The site on this target sets a mixed chemical problem. Exposed aromatic rings sit among several acids, and beside them run a glycine-rich strand edge and a loop carrying polar groups, a histidine and another phenylalanine. A binder has to cover the greasy parts without stranding the charged ones. The target is a Knr4/Smi1-like domain-containing protein from Pseudomonadota, and the sequence shown may be only one domain of it. Structures and outcomes alike are computed, not measured: each effect reported here rests on the interface score of a structure prediction model.

Target sequence: MFIPNGKADLQSIINFEHEFHFQIPDDYRKFLQDSNGGACKNSQIKSQELGDLLIDYLFGLDGVDELNLRFWKNELKSEIPQDSLIIGSDSGGGFLLLCLEEGLEGIYYYDHSYLFESSSDTRNTYFIFSTFHELYLELKK

The starting binder was a 90-residue minibinder: MIEDFEELLRRYEDIIEREVARFFRFFGLDPDEDVEVKIKEYKRFLHIIYRVRHGDDDYYILFMLFPRSLKVSFKRGRKVYYSNRYDIRR

Modelled complex:
Amino acid sequence: MFIPNGKADLQSIINFEHEFHFQIPDDYRKFLQDSNGGACKNSQIKSQELGDLLIDYLFGLDGVDELNLRFWKNELKSEIPQDSLIIGSDSGGGFLLLCLEEGLEGIYYYDHSYLFESSSDTRNTYFIFSTFHELYLELKK
Amino acid sequence: MIEDFEELLRRYEDIIEREVARFFRFFGLDPDEDVEVKIKEYKRFLHIIYRVRHGDDDYYILFMLFPRSLKVSFKRGRKVYYSNRYDIRR
Repeated sequence: MFIPNGKADLQSIINFEHEFHFQIPDDYRKFLQDSNGGACKNSQIKSQELGDLLIDYLFGLDGVDELNLRFWKNELKSEIPQDSLIIGSDSGGGFLLLCLEEGLEGIYYYDHSYLFESSSDTRNTYFIFSTFHELYLELKK
Repeated sequence: MIEDFEELLRRYEDIIEREVARFFRFFGLDPDEDVEVKIKEYKRFLHIIYRVRHGDDDYYILFMLFPRSLKVSFKRGRKVYYSNRYDIRR
């Protein structure tokens, strides 16, 4: 079950794009206009490499504190590519990353866990969907 | 901006203590085992990770402390077994 936050107006989306110097895809823009993020209840995503991911939130432009897109873009600025957005979270401390870089576009899982890892644990980003729409359809099942 | 992480920890200390106790009970771990703790400070939240190595497995409790909420999860290896969010906005 998905519980939307509300609706973002077009000007808010344009301001966000100008602030961070990128253009979001049309399917994600429509999602922000229609729902502007929201809570995910019992929303599982199956990943070939990671197994089951339980997504708990999609962030929006008007969210309070850590439910806001700007919060994570600013807080994790040094850890993620400039042409990407943290757009949601799972229950285990990881994130959904929307990559906007040409040739790498898509939805990725970013394992933000600060695990006490050996030197060989360097992979923290995993491709899961080509588009936001695919992610959204999976979350609604 | 969080300028006093000691105050943030004090704000959540009862929840943290309870969730840590739940973690050891949930996985059947001995509270006297060595616990490794890693803390990373961000501008607006604190990330705390506990690790207990037992047998062939690593067990984790992950806290994210925000000004008005706390998120916690329990993991064995990469798999999440429990998660919760506390909202203290008042």

On the target, F71, W72, E75, L76 and E79 lie in a helix, with D65 and E66 in a nearby loop. S91 to G94 form the glycine-rich stretch, and H112 to S119 the polar loop. The binder met them mostly through its strands and the loop around residues 42 to 45.

The first mutant combined R44K, F45W and Y60Q. In the binder's loop, R44 formed a salt bridge with the target's D65 and lay against F71 and E75, while F45 sat on F71, W72 and E75. Y60, on strand 3, only grazed F116 and E117. Against the target, the R44K+F45W+Y60Q form was predicted to perform better than the running best, so all three substitutions were carried forward. K44 gave up the salt bridge but kept its other contacts, W45 added H112, and Q60 made slight contact with S113 and Y114. The larger aromatic surface of W45 may have helped, though the three changes were not separated.

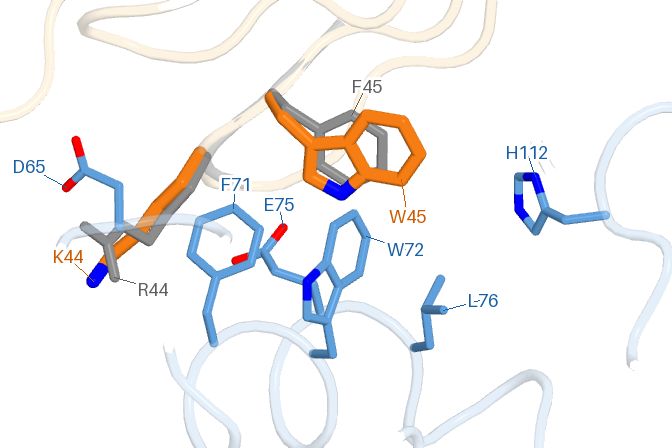
F45W and R44K beside target residues D65, F71, W72, E75, L76 and H112, with old side chains in gray, new ones in orange and the target's residues in blue. These views use one predicted model apiece and draw its polar contacts as dashes; the text follows the consensus of the predictions, so the two can differ.

Next came F5Y+K44R. F5, on helix 1, had no steady contact with the target; K44 touched F71 and E75 and made a backbone hydrogen bond to E75. Probably, by the model's estimate, this pair left the binder binding the target about as tightly, and the template stayed as it was. R44 regained the salt bridge with D65, and Y5 still touched nothing. That extra ion pair seems to have been worth little here.

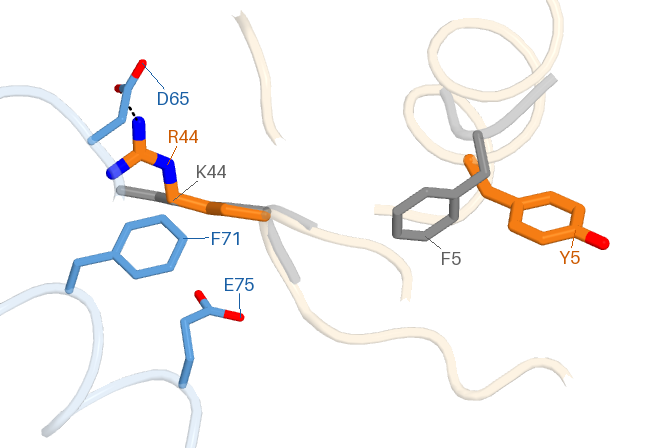
K44R and F5Y, with target residues D65, F71 and E75.

Y42L+R51L followed. Y42, at the start of the loop, lay against E75, L76, E79 and H112 and hydrogen-bonded to E79 and H112. R51, on strand 2, made a salt bridge with E117. Predicted binding of the target after this pair deteriorated badly, and the template was kept. L42 retained only weak contact with E75 and E79, and L51 had none that was steady. Leucine cannot replace either the hydroxyl or the positive charge, which probably explains the loss, but the pair does not say which mattered more.

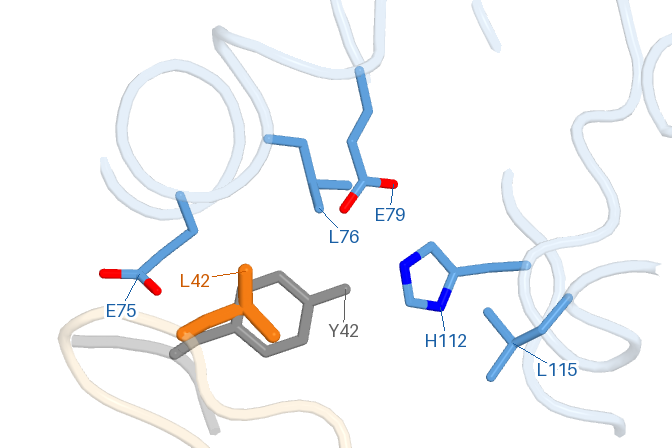
Y42L, with target residues E75, L76, E79, H112 and L115.

In K44E+P67F, the first substitution reversed the charge of a loop residue resting on F71 and E75, and the second replaced a proline that made only slight contact with D65. I'd call the combination neutral for predicted binding of the target; the template did not change. E44 kept its contacts and its backbone hydrogen bond despite lying close to the like-charged E75, while F67 found no steady partner. The backbone bond may matter more at position 44 than the side chain's charge.

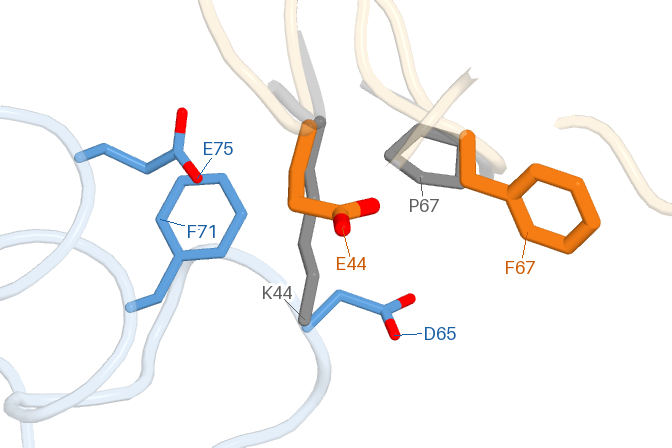
K44E and P67F, with target residues D65, F71 and E75.

The F66K+P67A+G77M mutant altered strand 3 and two loops. F66 was buried against E66, F71 and W72 of the target, P67 brushed D65, and G77 had no steady contact. Predicted binding with the triple worsened greatly, so the template stood. The model no longer placed the binder with confidence, so there are no new contacts to interpret. Putting a charged lysine where a ring had met two aromatic residues is a plausible cause, but the other two changes cannot be excluded.

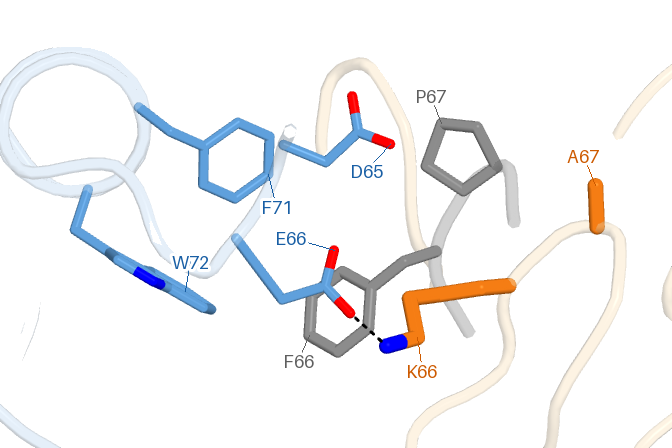
F66K and P67A, with target residues D65, E66, F71 and W72.

L62S+V80N made two greasy strand residues polar. L62 had touched S113, and V80 had touched S91. Per the model, the pair probably does not alter affinity for the target, and it was not carried forward. S62 kept only a weak contact with S113, while N80 moved to G92. Small polar side chains appear tolerable beside this serine- and glycine-rich surface.

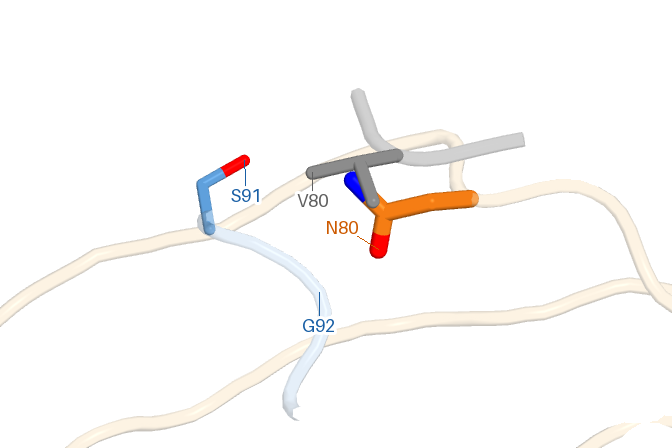
V80N, with target residues S91 and G92.

I49T+R68Y tested a strand 2 isoleucine lying on F116 and an arginine in a salt bridge with D65. Against the target, this form was predicted to perform on a par with the running best, which remained the template. T49 still touched F116, but Y68 made only slight contact with D65. Losing the salt bridge at 68 was evidently affordable in this pairing.

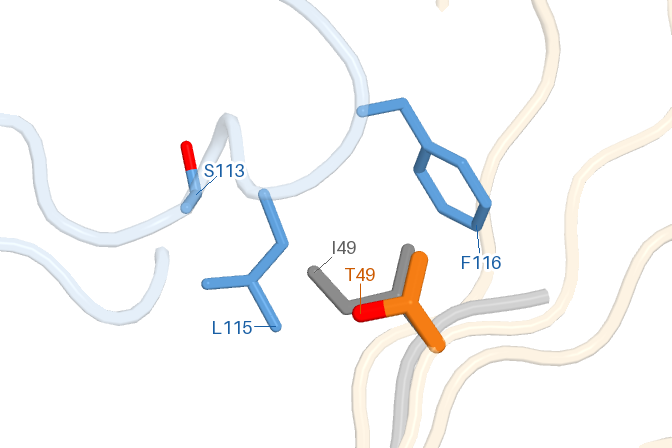
I49T, with target residues S113, L115 and F116.

Three neighbors in the loop changed together in Y42H+K43R+K44F. Y42 had its contacts with E75, L76, E79 and H112, K43 a backbone hydrogen bond to E75, and K44 its place on F71 and E75. Probably, the model suggests, this leaves the binder binding the target much less tightly, so the template was retained. H42 only skimmed its old neighbors and lost both hydrogen bonds. R43 kept its backbone bond but came near the target's K77, and F44 let go of F71. The weakened contacts at 42 are a likely contributor, though not an isolated one.

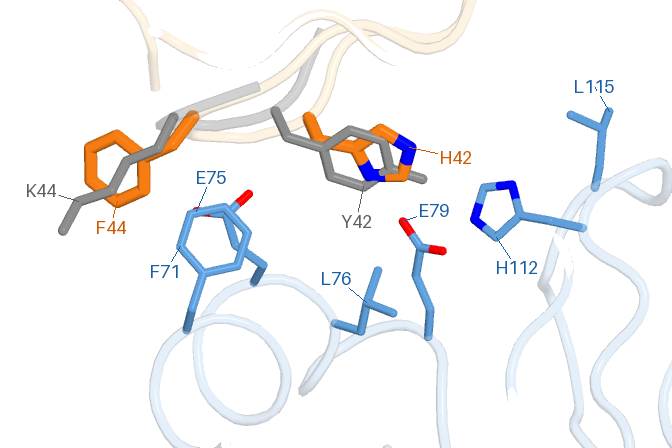
Y42H and K44F, with target residues F71, E75, L76, E79, H112 and L115.

Y42W+K71R+V80D changed the same tyrosine again, along with two strand residues. K71 had bridged D56, hydrogen-bonded to the backbone of D90 and touched S91; V80 also touched S91. Predicted binding after these substitutions deteriorated sharply, and the template held its place. W42 still covered L76, E79 and H112 but lost the hydrogen bonds, R71 kept its bridge to D56, and D80 ended up near the like-charged D90. The whole binder also shifted, so the cause cannot be pinned to one residue.

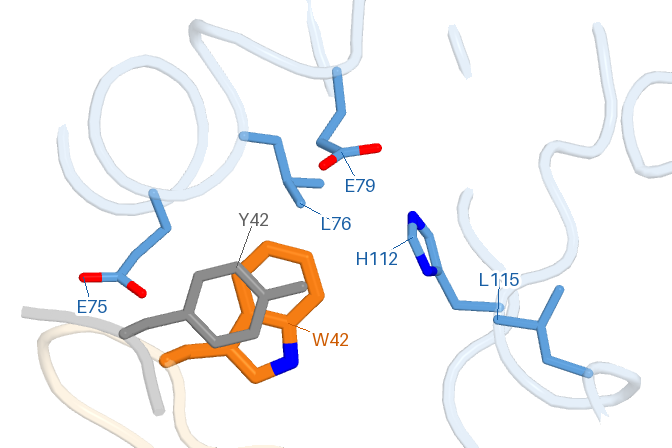
Y42W, with target residues E75, L76, E79, H112 and L115.

F66Y+R68M returned to the aromatic contact with E66, F71 and W72 and to the salt bridge with D65. I'd call this pair neutral for predicted binding of the target, and the template was unchanged. Y66 stayed against E66 and W72 but not F71, and M68 made only slight contact with D65. Keeping an aromatic ring at 66 may be what preserved the interface.

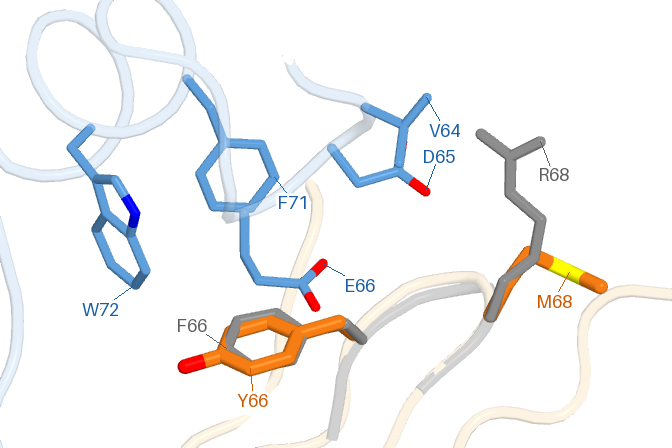
F66Y and R68M, with target residues V64, D65, E66, F71 and W72.

The next mutant, K75R+V80A+R85P, was spread over strands 4 and 5. K75 hydrogen-bonded to S113 and to the backbone of G92, V80 touched S91, and R85 made a salt bridge with E66. Predicted binding with the triple held, without displacing the template. R75 kept the bond to G92 and gained a salt bridge with D111, A80 made only weak contacts, and P85 made none. The retained positive charge at 75 may have offset losses elsewhere.

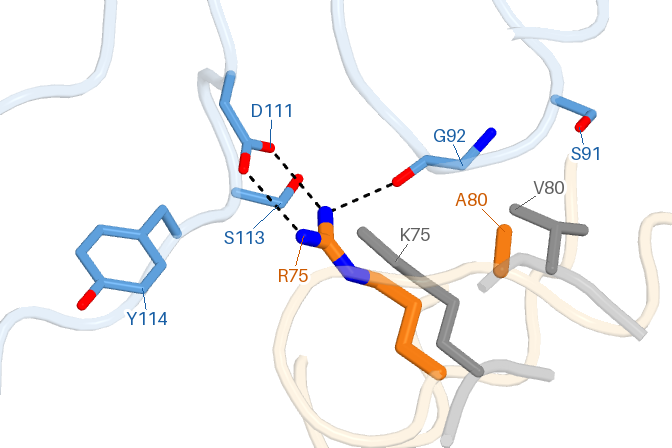
K75R and V80A, with target residues S91, G92, D111, S113 and Y114.

F66K+R78I put lysine back at 66 and removed an arginine that formed a salt bridge with D111. Per the model, the pair probably lowers affinity for the target by a large margin, so the template remained. Once more there was no trustworthy placement from which to read contacts. F66K was common to both mutants that ended this way, which makes it the leading suspect without proving it.

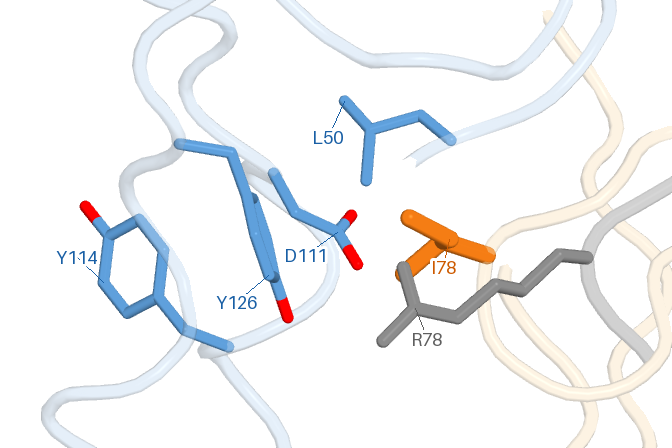
R78I, with target residues L50, D111, Y114 and Y126.

D58L+M64V+V80S changed strands 3 and 5. D58 had no steady contact, M64 lay on G93 and F95, and V80 on S91. Against the target, this form was predicted to perform far worse than the running best, and the template was kept. L58 now met Y114, but V64 barely reached G93 and S80 touched nothing steadily. The shorter side chain at 64 may leave the glycine-rich edge poorly covered; the triple does not isolate it.

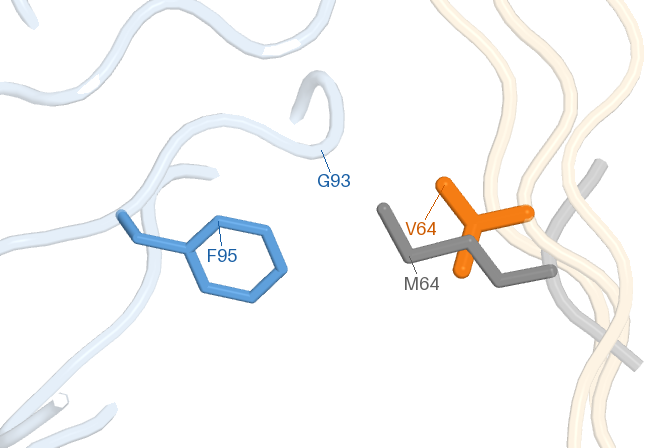
M64V, with target residues G93 and F95.

In I61L+R78H, I61 had no steady contact, and R78 held its salt bridge with D111. Probably, the model indicates, the two leave the binder binding the target more tightly, and both joined the template. L61 still touched nothing. H78 lay against L50, D111, Y114 and Y126 and hydrogen-bonded to D111 and Y126. A ring that is also polar seems to suit this mixed pocket, although I61L came with it.

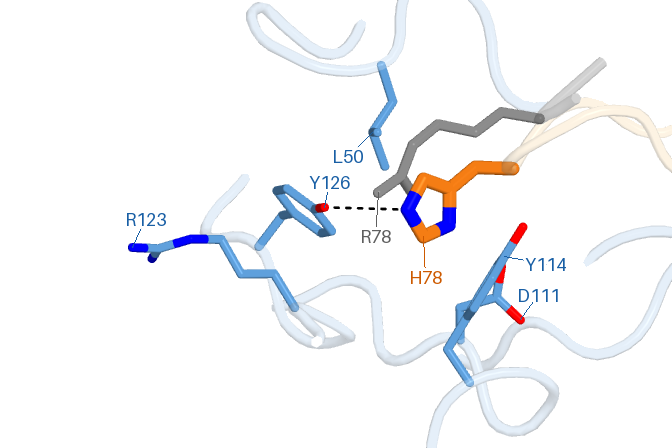
R78H, with target residues L50, D111, Y114, R123 and Y126.

K38E+L62V followed. K38, on strand 1, lay on F116 and hydrogen-bonded to its backbone; L62 touched S113. Predicted binding of the target after the pair improved, and both substitutions were carried forward. E38 reached F116, E117 and S118, with hydrogen bonds to the backbone of E117 and S118 and to the S118 side chain, while V62 made only slight contact. Those added polar contacts are the likeliest reason, even with E117 nearby.

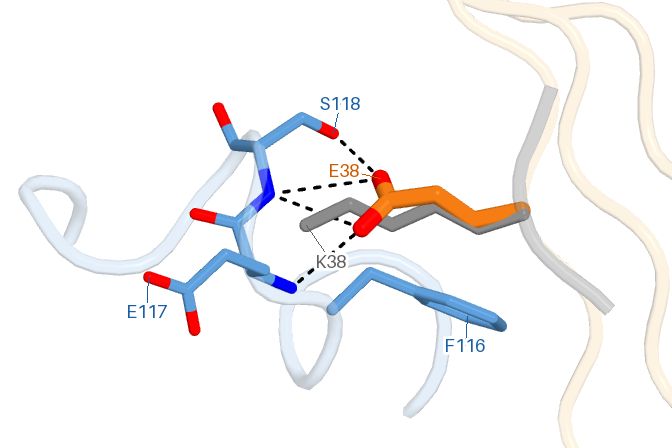
K38E, with target residues F116, E117 and S118.

K40R+K43D+K75E altered three lysines. K40 hydrogen-bonded to the backbone of L115 and lay on L115 and F116, K43 made its backbone bond to the target's E75, and K75 had a salt bridge with D111 as well as bonds to G92 and S113. I'd call the triple a loser for predicted binding of the target, and the template stayed. R40 made only weak contacts, D43 sat near the target's E75, and the binder's new glutamate at 75 faced D111. Acid placed against acid probably contributed.

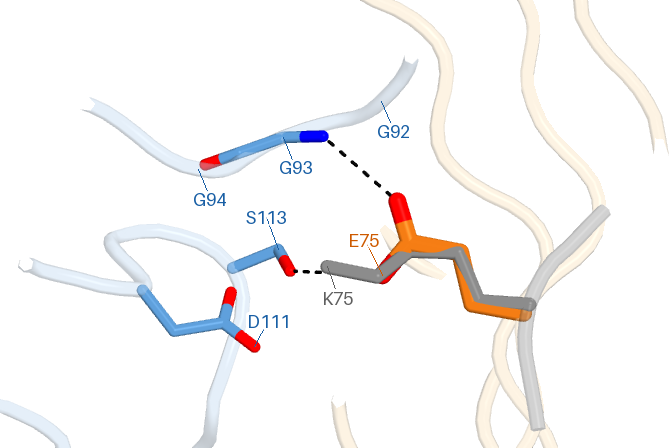
K75E, with target residues G92, G93, G94, D111 and S113.

R68E+G77Y changed the arginine bridging D65 and a glycine whose backbone bonded to Y114. Predicted binding with this pair worsened, so the template was again unchanged. E68 lost all steady contact, whereas Y77 kept the backbone bond. Repulsion between E68 and D65 is a reasonable guess, but the two changes were not separated.

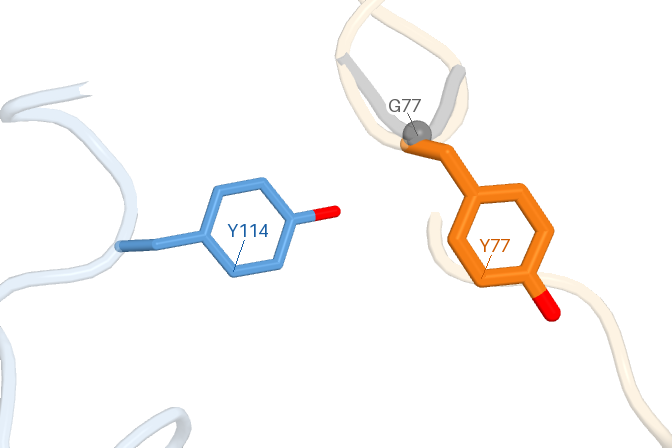
G77Y, with target residue Y114.

The overall best was therefore the template reached with K38E+L62V, which also carries R44K, F45W, Y60Q, I61L and R78H. It was predicted to bind far better than the starting design, with a confidently modeled interface.

Final design: MIEDFEELLRRYEDIIEREVARFFRFFGLDPDEDVEVEIKEYKKWLHIIYRVRHGDDDYQLVFMLFPRSLKVSFKRGHKVYYSNRYDIRR

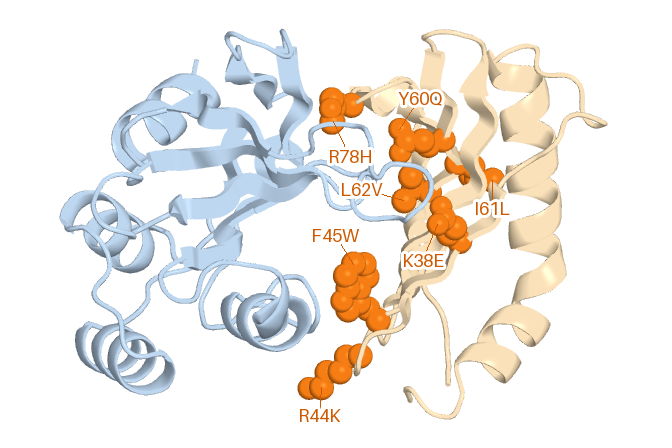
The whole final complex, target in pale blue and binder in pale orange, with side chains that differ from the start as orange spheres.

What the predictions favor is a binder that matches each part of this surface separately. Against F71 and W72 they favor aromatic side chains at 45 and 66: tyrosine was tolerated at 66, while both sets containing lysine there failed badly. At 42, tyrosine combines a ring with hydrogen bonds to E79 and H112, and every set that replaced it fared far worse, though never with that change alone. Position 44 tolerated lysine, arginine or glutamate.

Near D111, a positive charge at 75 and histidine at 78 look favorable; glutamate at 75 appeared only in a losing set. Glutamate at 38 suits the loop from F116 to S118, and methionine at 64 is worth keeping over the glycines. At 68, the salt bridge with D65 looks dispensable, but an acid there is a poor bet. Position 80 accepted asparagine or alanine, while aspartate and serine appeared only in failing sets whose other changes may be to blame. Above all, avoid placing a charge against the aromatic patch or an acid beside D65 or D111.